# Reading a mixed surface: a minibinder on a YceI-like domain

The target is a lipid/polyisoprenoid-binding YceI-like domain-containing protein from Gammaproteobacteria. Its site poses a mixed chemical problem. Greasy surface from A62, M66, V144, W59 and W149 lies among polar T69, N70 and N73, while K65, R77 and R151 bring positive charge and D54 negative charge. A binder must cover the first without stranding the second.

Target sequence: MAVTGFGFPDKSYDVKDIVFSDYHIESDNGQLLNGRITINTLSVDASADKRNWDRNGEWSDAILKMRSTNLVNGLFRYFANNSKITAKVVAISPKQLDLIISINDISQNISLPYQITDGVLKATGSLELKDYSIDEALNVFATVCTYAWHRGKTWTDIKFDFSVPVVQSDCQ

The binder is a 77-residue, three-helix minibinder that meets the target through helices 1 and 3.

Starting binder, the first template: MSRYEEFQMEIIEFLQMRKRIYLRVKKRSKNEKLKKYVLIFAKLVRKAKKEPNAKERQKLIDAAIEVFFKVEEEIYQ

A model of the two together, with the target as the first chain:
Amino acid sequence: MAVTGFGFPDKSYDVKDIVFSDYHIESDNGQLLNGRITINTLSVDASADKRNWDRNGEWSDAILKMRSTNLVNGLFRYFANNSKITAKVVAISPKQLDLIISINDISQNISLPYQITDGVLKATGSLELKDYSIDEALNVFATVCTYAWHRGKTWTDIKFDFSVPVVQSDCQ
Amino acid sequence: MSRYEEFQMEIIEFLQMRKRIYLRVKKRSKNEKLKKYVLIFAKLVRKAKKEPNAKERQKLIDAAIEVFFKVEEEIYQ
Repeated sequence: MAVTGFGFPDKSYDVKDIVFSDYHIESDNGQLLNGRITINTLSVDASADKRNWDRNGEWSDAILKMRSTNLVNGLFRYFANNSKITAKVVAISPKQLDLIISINDISQNISLPYQITDGVLKATGSLELKDYSIDEALNVFATVCTYAWHRGKTWTDIKFDFSVPVVQSDCQ
Repeated sequence: MSRYEEFQMEIIEFLQMRKRIYLRVKKRSKNEKLKKYVLIFAKLVRKAKKEPNAKERQKLIDAAIEVFFKVEEEIYQ
């Protein structure tokens, strides 16, 4: 799974390929339906997208590591459920994948289009972090990062991408 | 000022905001290791802001960031 966050008032600054190294997946007999993922947000690594603000050079390793540290200590550490996010596949239809996502102990249903290629399901979605009652944590994070890094604006909508292998019984 | 130097100044502004937070944490803390790191961090940020040479300024910024990690470890241990 990879997350993209956004900054700058014109939303022109993006940080792609934000990943988490500590996660686990549970399934009922290897099936996608009722499959669950638990992600430890304190394992975030935002160092893969090394592009600086003008996209013509790269941030130092120290700055990239500081970005991840700010996400942990300025945002994710304040999430309920020991800073863990969960997602569960609750329905699969020919048109969409239905998920229940829990962030900060708030659960929301989302539906995503998906593609299956060579036994791998791929989906792209977006979500609005304000729907998970984290406005105060985002304001703290903005103080820590936004005014210096994001020129006064950290956007609360994020993009995410994931892929998962599927078994023949999952196919529609 | 070059675009590189503009980035340095924006990073220093961030570090100055953190310095203000850390000095408040130091005032209330009994952790001597934390207090020492906060003072080192604050000194490095002040030196970086006053350094006229961009290459030397970057060395001071990087050093301040390394101490930032140590302060964060002491706060959240």

On helix 1, the binder's F7 and F14 cover tryptophans and other nonpolar surface, and R18 hydrogen-bonds to N70. On helix 3, I65, F68 and F69 lie around M66, while E72 and Y76 reach N73. All structures and outcomes here are computed, not measured, and may be mistaken.

## F69M with E72K

What is the predicted effect of exchanging an aromatic for a flexible thioether and an acid for a base, both on helix 3?

It is strongly negative, so the template stays. In the template, F69 packs against the target's K65 and M66, while E72 touches T69 and hydrogen-bonds to N73. The mutant has no reliably predicted placement, so its new contacts cannot be read. K72 may be unwelcome because it adds positive charge to a region that already holds K65 and R77, but the pair cannot be separated.

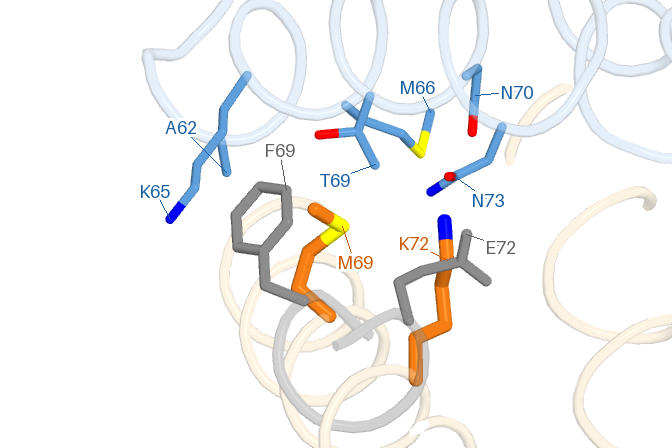
F69M and E72K, with the old side chains gray, the new ones orange and target residues K65, M66, T69 and N73 blue. Each close-up shows one of several predicted models, with close polar atoms joined by dashes; some don't hold up in repeat predictions, and the text doesn't count them.

## F69Y with E72L

What if position 69 keeps its ring but gains a hydroxyl, while E72 becomes greasy leucine?

This mutant is far inferior by the score, and the template is unchanged. The same contacts are at stake: F69 on K65 and M66, E72 on T69 and N73. L72 cannot replace a side-chain hydrogen bond to N73, which is a plausible part of the loss. The model settles on no trustworthy pose, and Y69 may share the blame.

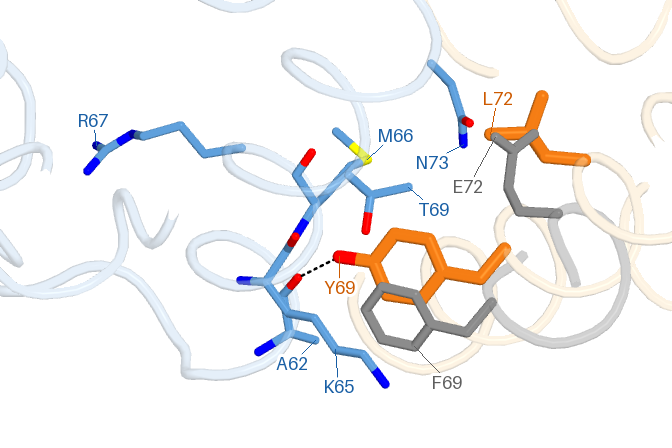
F69Y and E72L beside target residues K65, M66, T69 and N73.

## I65K

How does the design fare when I65, on helix 3, becomes a lysine?

Badly: the predicted effect is negative and large, and the template stands. I65 packs on the target's A62 and M66, both nonpolar. A charged lysine probably suits that surface poorly, though the mutant's own contacts cannot be trusted.

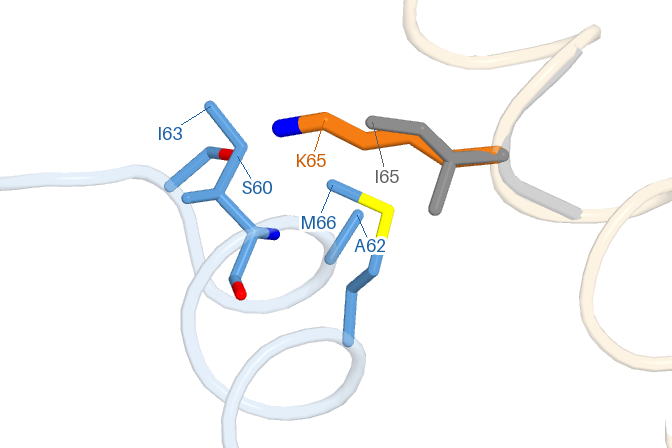
I65K laid onto the earlier design's pose, near target residues A62, I63 and M66.

## R3Y

Near the start of helix 1, what does trading a positive charge for an aromatic ring do?

The mutant is inferior by the score, a plain loss rather than a large one, and the template is kept. R3 sits close to the target's R151, a pairing of like charges that looks unhelpful. Yet Y3 finds no lasting contact of its own. Removing a repulsion is apparently not enough here, and the contacts do not explain the loss.

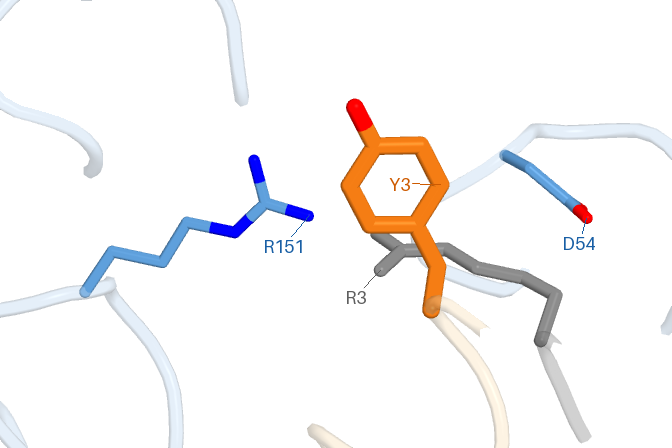
R3Y with target residues D54 and R151.

## F69K

Position 69 now changes alone, from phenylalanine to lysine. With what result?

The predicted effect is again strongly negative, and the template does not move. F69 lies on K65 and M66. K69 would give up aromatic surface and bring a positive charge towards K65, a likely reason for the loss. No dependable pose emerges to show where the lysine goes.

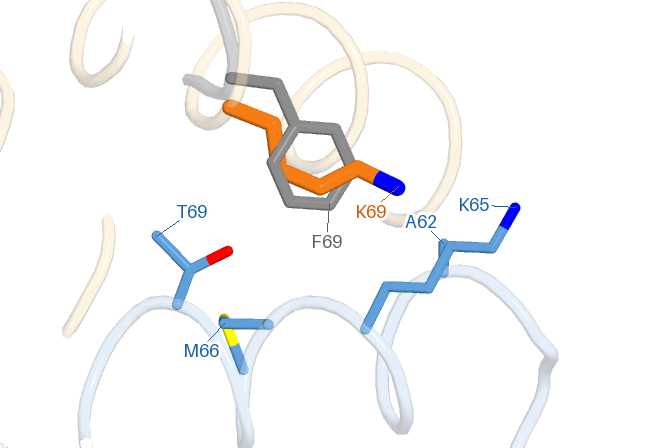
F69K with target residues A62, K65, M66 and T69.

## E72H

And if E72 alone changes, to histidine?

The mutant ranks far inferior by the score, so glutamate remains in the template. E72 packs on T69 and hydrogen-bonds to N73. Histidine is polar too, but it lacks glutamate's negative charge, which may matter with R77 nearby. The predicted placement is too uncertain to say more.

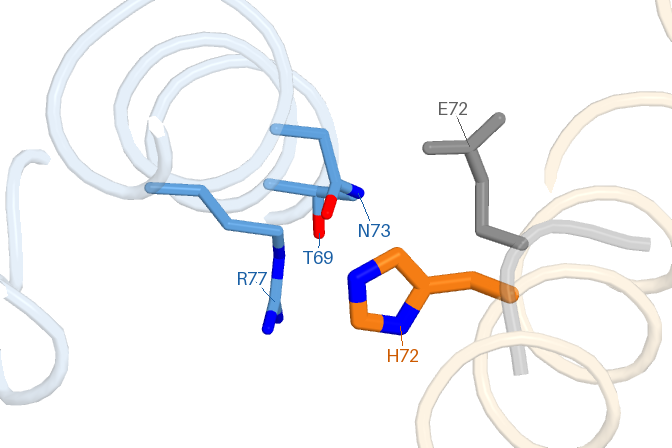
E72H with target residues T69, N73 and R77.

## D62Y with E66D

Two acids on helix 3 change together: D62 becomes tyrosine, and E66 is shortened to aspartate. Which way does the prediction lean?

Neither way: the predicted effect is neutral, and the template is retained. D62 and E66 have only marginal contact with the target at first. Y62 packs on S60 and A62 and hydrogen-bonds to S60, while D66 has no stable contact. F14 also gains N70, but I65 loses A62. New contacts at one position may be offset by losses elsewhere.

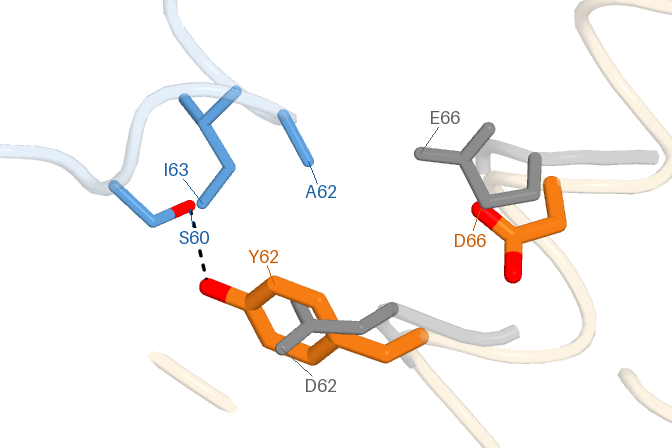
D62Y and E66D with target residues S60, A62 and I63.

## D62Q with F68I

What follows from making D62 a neutral amide and F68 a smaller, aliphatic isoleucine?

A steep predicted loss follows, and the template holds. D62 has little contact to lose, whereas F68 packs on the target's M66 and T69. The smaller I68 may cover them less well, but the mutations come together and the pose is unreliable, so neither can be singled out.

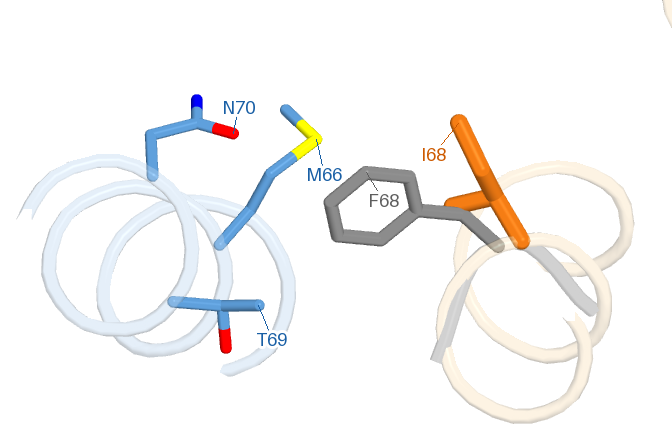
F68I laid onto the earlier design's pose, with target residues M66, T69 and N70.

## R3K with Y76E

One mutation keeps the charge at R3; the other turns Y76, near the end of helix 3, into an acid. What does the pair do?

It is far inferior by the score, and the template survives. R3 lies near R151, and lysine would keep that like charge. Y76 packs on N73 and R77 and hydrogen-bonds to the backbone of N73. E76 could in principle attract R77, but it loses the aromatic ring, perhaps the costlier change. With no clear pose, the split remains unknown.

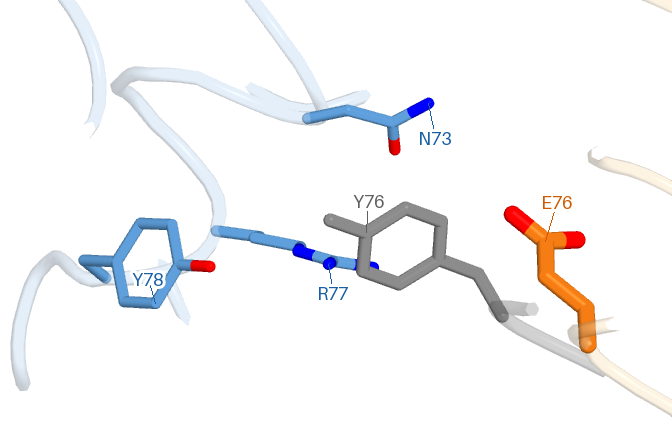
Y76E with target residues N73, R77 and Y78.

## F69L

Position 69 changes alone once more, from phenylalanine to leucine. What now?

The predicted effect is positive and large, and this mutant becomes the template. L69 keeps contact with K65 and exchanges M66 for T69. Elsewhere, E6 forms a salt bridge with R151, R3 packs on W53, and D62 hydrogen-bonds to S60; F7 loses N52, E10 loses W53 and F14 loses A148. A compact, nonpolar side chain may simply fit better here, though the local contacts alone do not account for so large a gain.

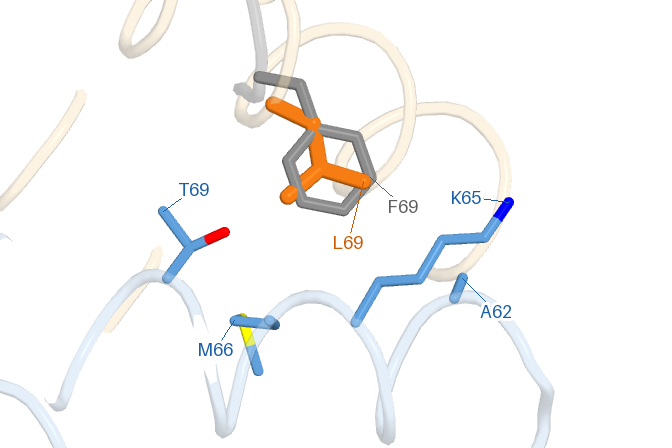
F69L with target residues A62, K65, M66 and T69.

## F14Y with L39I

On the new template, F14 of helix 1 gains a hydroxyl, and L39 of helix 2 becomes its isomer isoleucine. Does the pair matter?

Yes, the mutant is superior by the score, a plain gain, and it becomes the template. F14 packs on M66 and V144; Y14 keeps both, adds A148 and W149, and hydrogen-bonds to N70 and to the backbone of V144. R3 now forms a salt bridge with D54, while E6 loses its own with R151. Tyrosine suits a site that is both greasy and polar, a likely source of the gain. Position 39 touches nothing on the target before or after, but no mutant tests the two mutations apart.

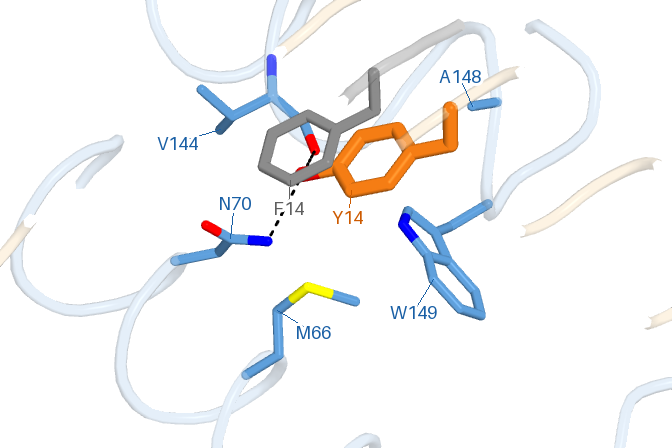
F14Y with target residues M66, N70, V144, A148 and W149.

## Y14H with E72W

What if the new Y14 becomes histidine while E72 becomes bulky tryptophan?

The predicted effect is strongly negative, and the template stays. Y14 combines broad packing with hydrogen bonds to N70 and the V144 backbone; E72 serves T69 and N73. H14 offers a smaller ring, and W72 gives up the acid. Either could hurt, and no credible pose shows which does.

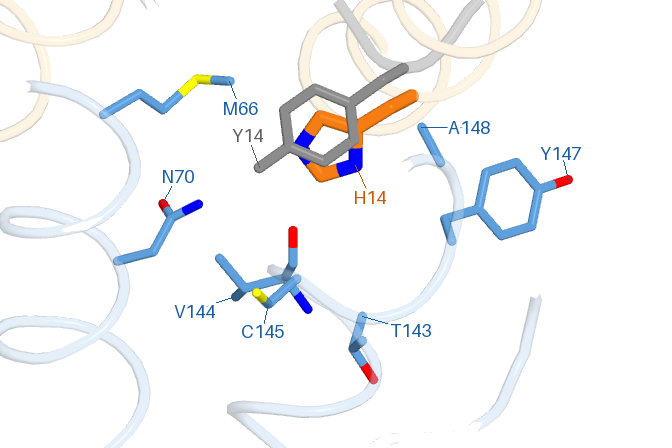
Y14H with target residues M66, N70, V144 and A148.

## F7Y with L69Y

Now F7 and L69, on helices 1 and 3, both become tyrosine. How does the mutant compare?

It is far inferior by the score, and the template is not replaced. Here the contacts can be read. Y7 gains a hydrogen bond to D54 but loses N52 and W59. Y69 keeps K65 and loses T69. D62 also leaves A62, and E66 loses its salt bridge with K65. One new polar contact seems poor payment for this lost packing, though the two mutations cannot be ranked.

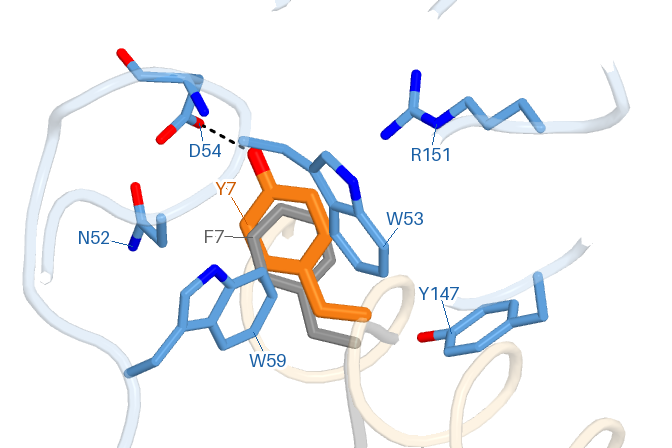
F7Y with target residues N52, W53, D54 and W59.

## R18A with D62S

Next, R18 on helix 1 is cut back to alanine, and D62 on helix 3 becomes serine. What is predicted?

A large negative effect, leaving the template in place. R18 hydrogen-bonds to N70, and D62 hydrogen-bonds to S60 while packing on A62. A18 cannot make a side-chain hydrogen bond, a probable cost. S62 might still make one, but the uncertain pose leaves its role open.

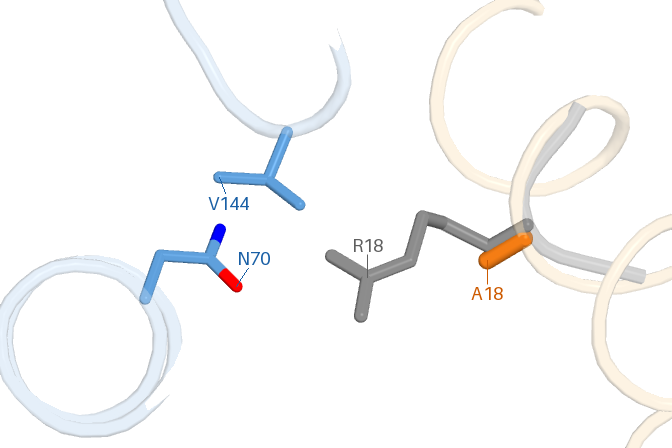
R18A laid onto the earlier design's pose, with target residues N70 and V144.

## I65R

Finally, can I65 give way to arginine in the improved template?

The prediction says no: the mutant is far inferior by the score, and the template remains. I65 packs on A62, I63 and M66. Arginine, like lysine before it, places a charge against this nonpolar surface, and that mismatch probably contributes. Its own contacts are not predicted with confidence.

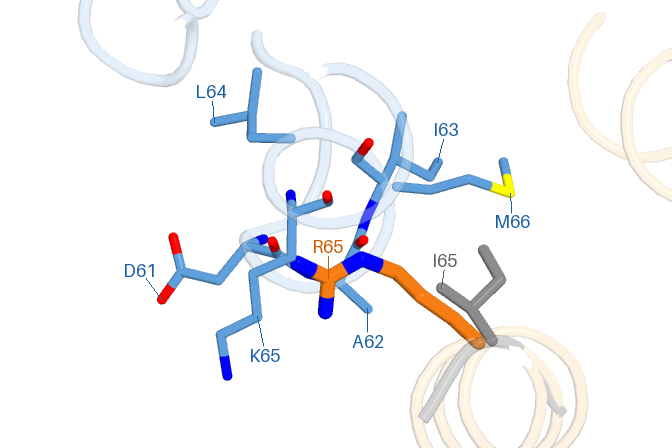
I65R laid onto the earlier design's pose, with target residues A62, I63, K65 and M66.

## The final design

The best design overall is the template carrying F69L, F14Y and L39I, predicted to be far superior to the starting binder.

Final binder sequence: MSRYEEFQMEIIEYLQMRKRIYLRVKKRSKNEKLKKYVIIFAKLVRKAKKEPNAKERQKLIDAAIEVFLKVEEEIYQ

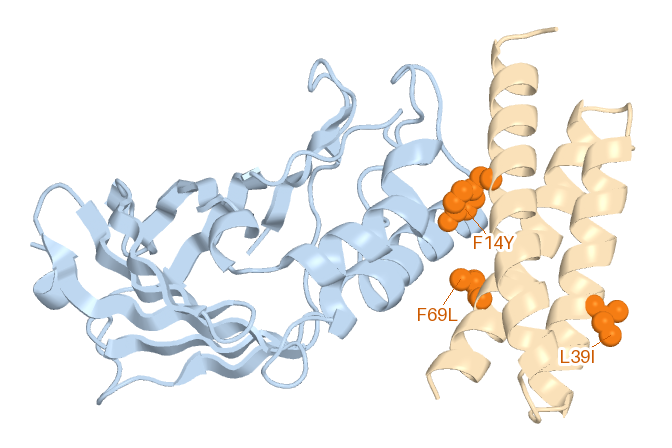
The whole final complex, with the target pale blue, the binder pale orange and the side chains that differ from the start shown as orange spheres.

## What this target wants from a binder

The predictions favor a nonpolar core edged with well-placed polar groups. Position 65 is the clearest case: isoleucine suits A62, I63 and M66, and both positively charged replacements fare far worse. Position 69 favors leucine over phenylalanine, and lysine there is strongly disfavored; methionine and tyrosine appear only in losing pairs, so their verdicts are less certain.

Position 14 appears to want an aromatic ring that can also hydrogen-bond, to meet M66, W149, N70 and the V144 backbone, although its gain arrives together with L39I. Position 72 favors glutamate beside T69 and N73. Histidine alone is far worse, and lysine, leucine and tryptophan all fail in company.

Other advice is softer. Keeping F7 against W53 and W59, F68 against M66, R18 near N70 and Y76 near R77 is sensible, but each was changed only alongside another residue. R3 is better kept than made tyrosine, and in the final model it pairs with D54. Position 62 tolerates tyrosine when paired with E66D, without benefit. Above all, the predictions advise against putting positive charge on the greasy patch around M66, or trading broad packing for a single new hydrogen bond.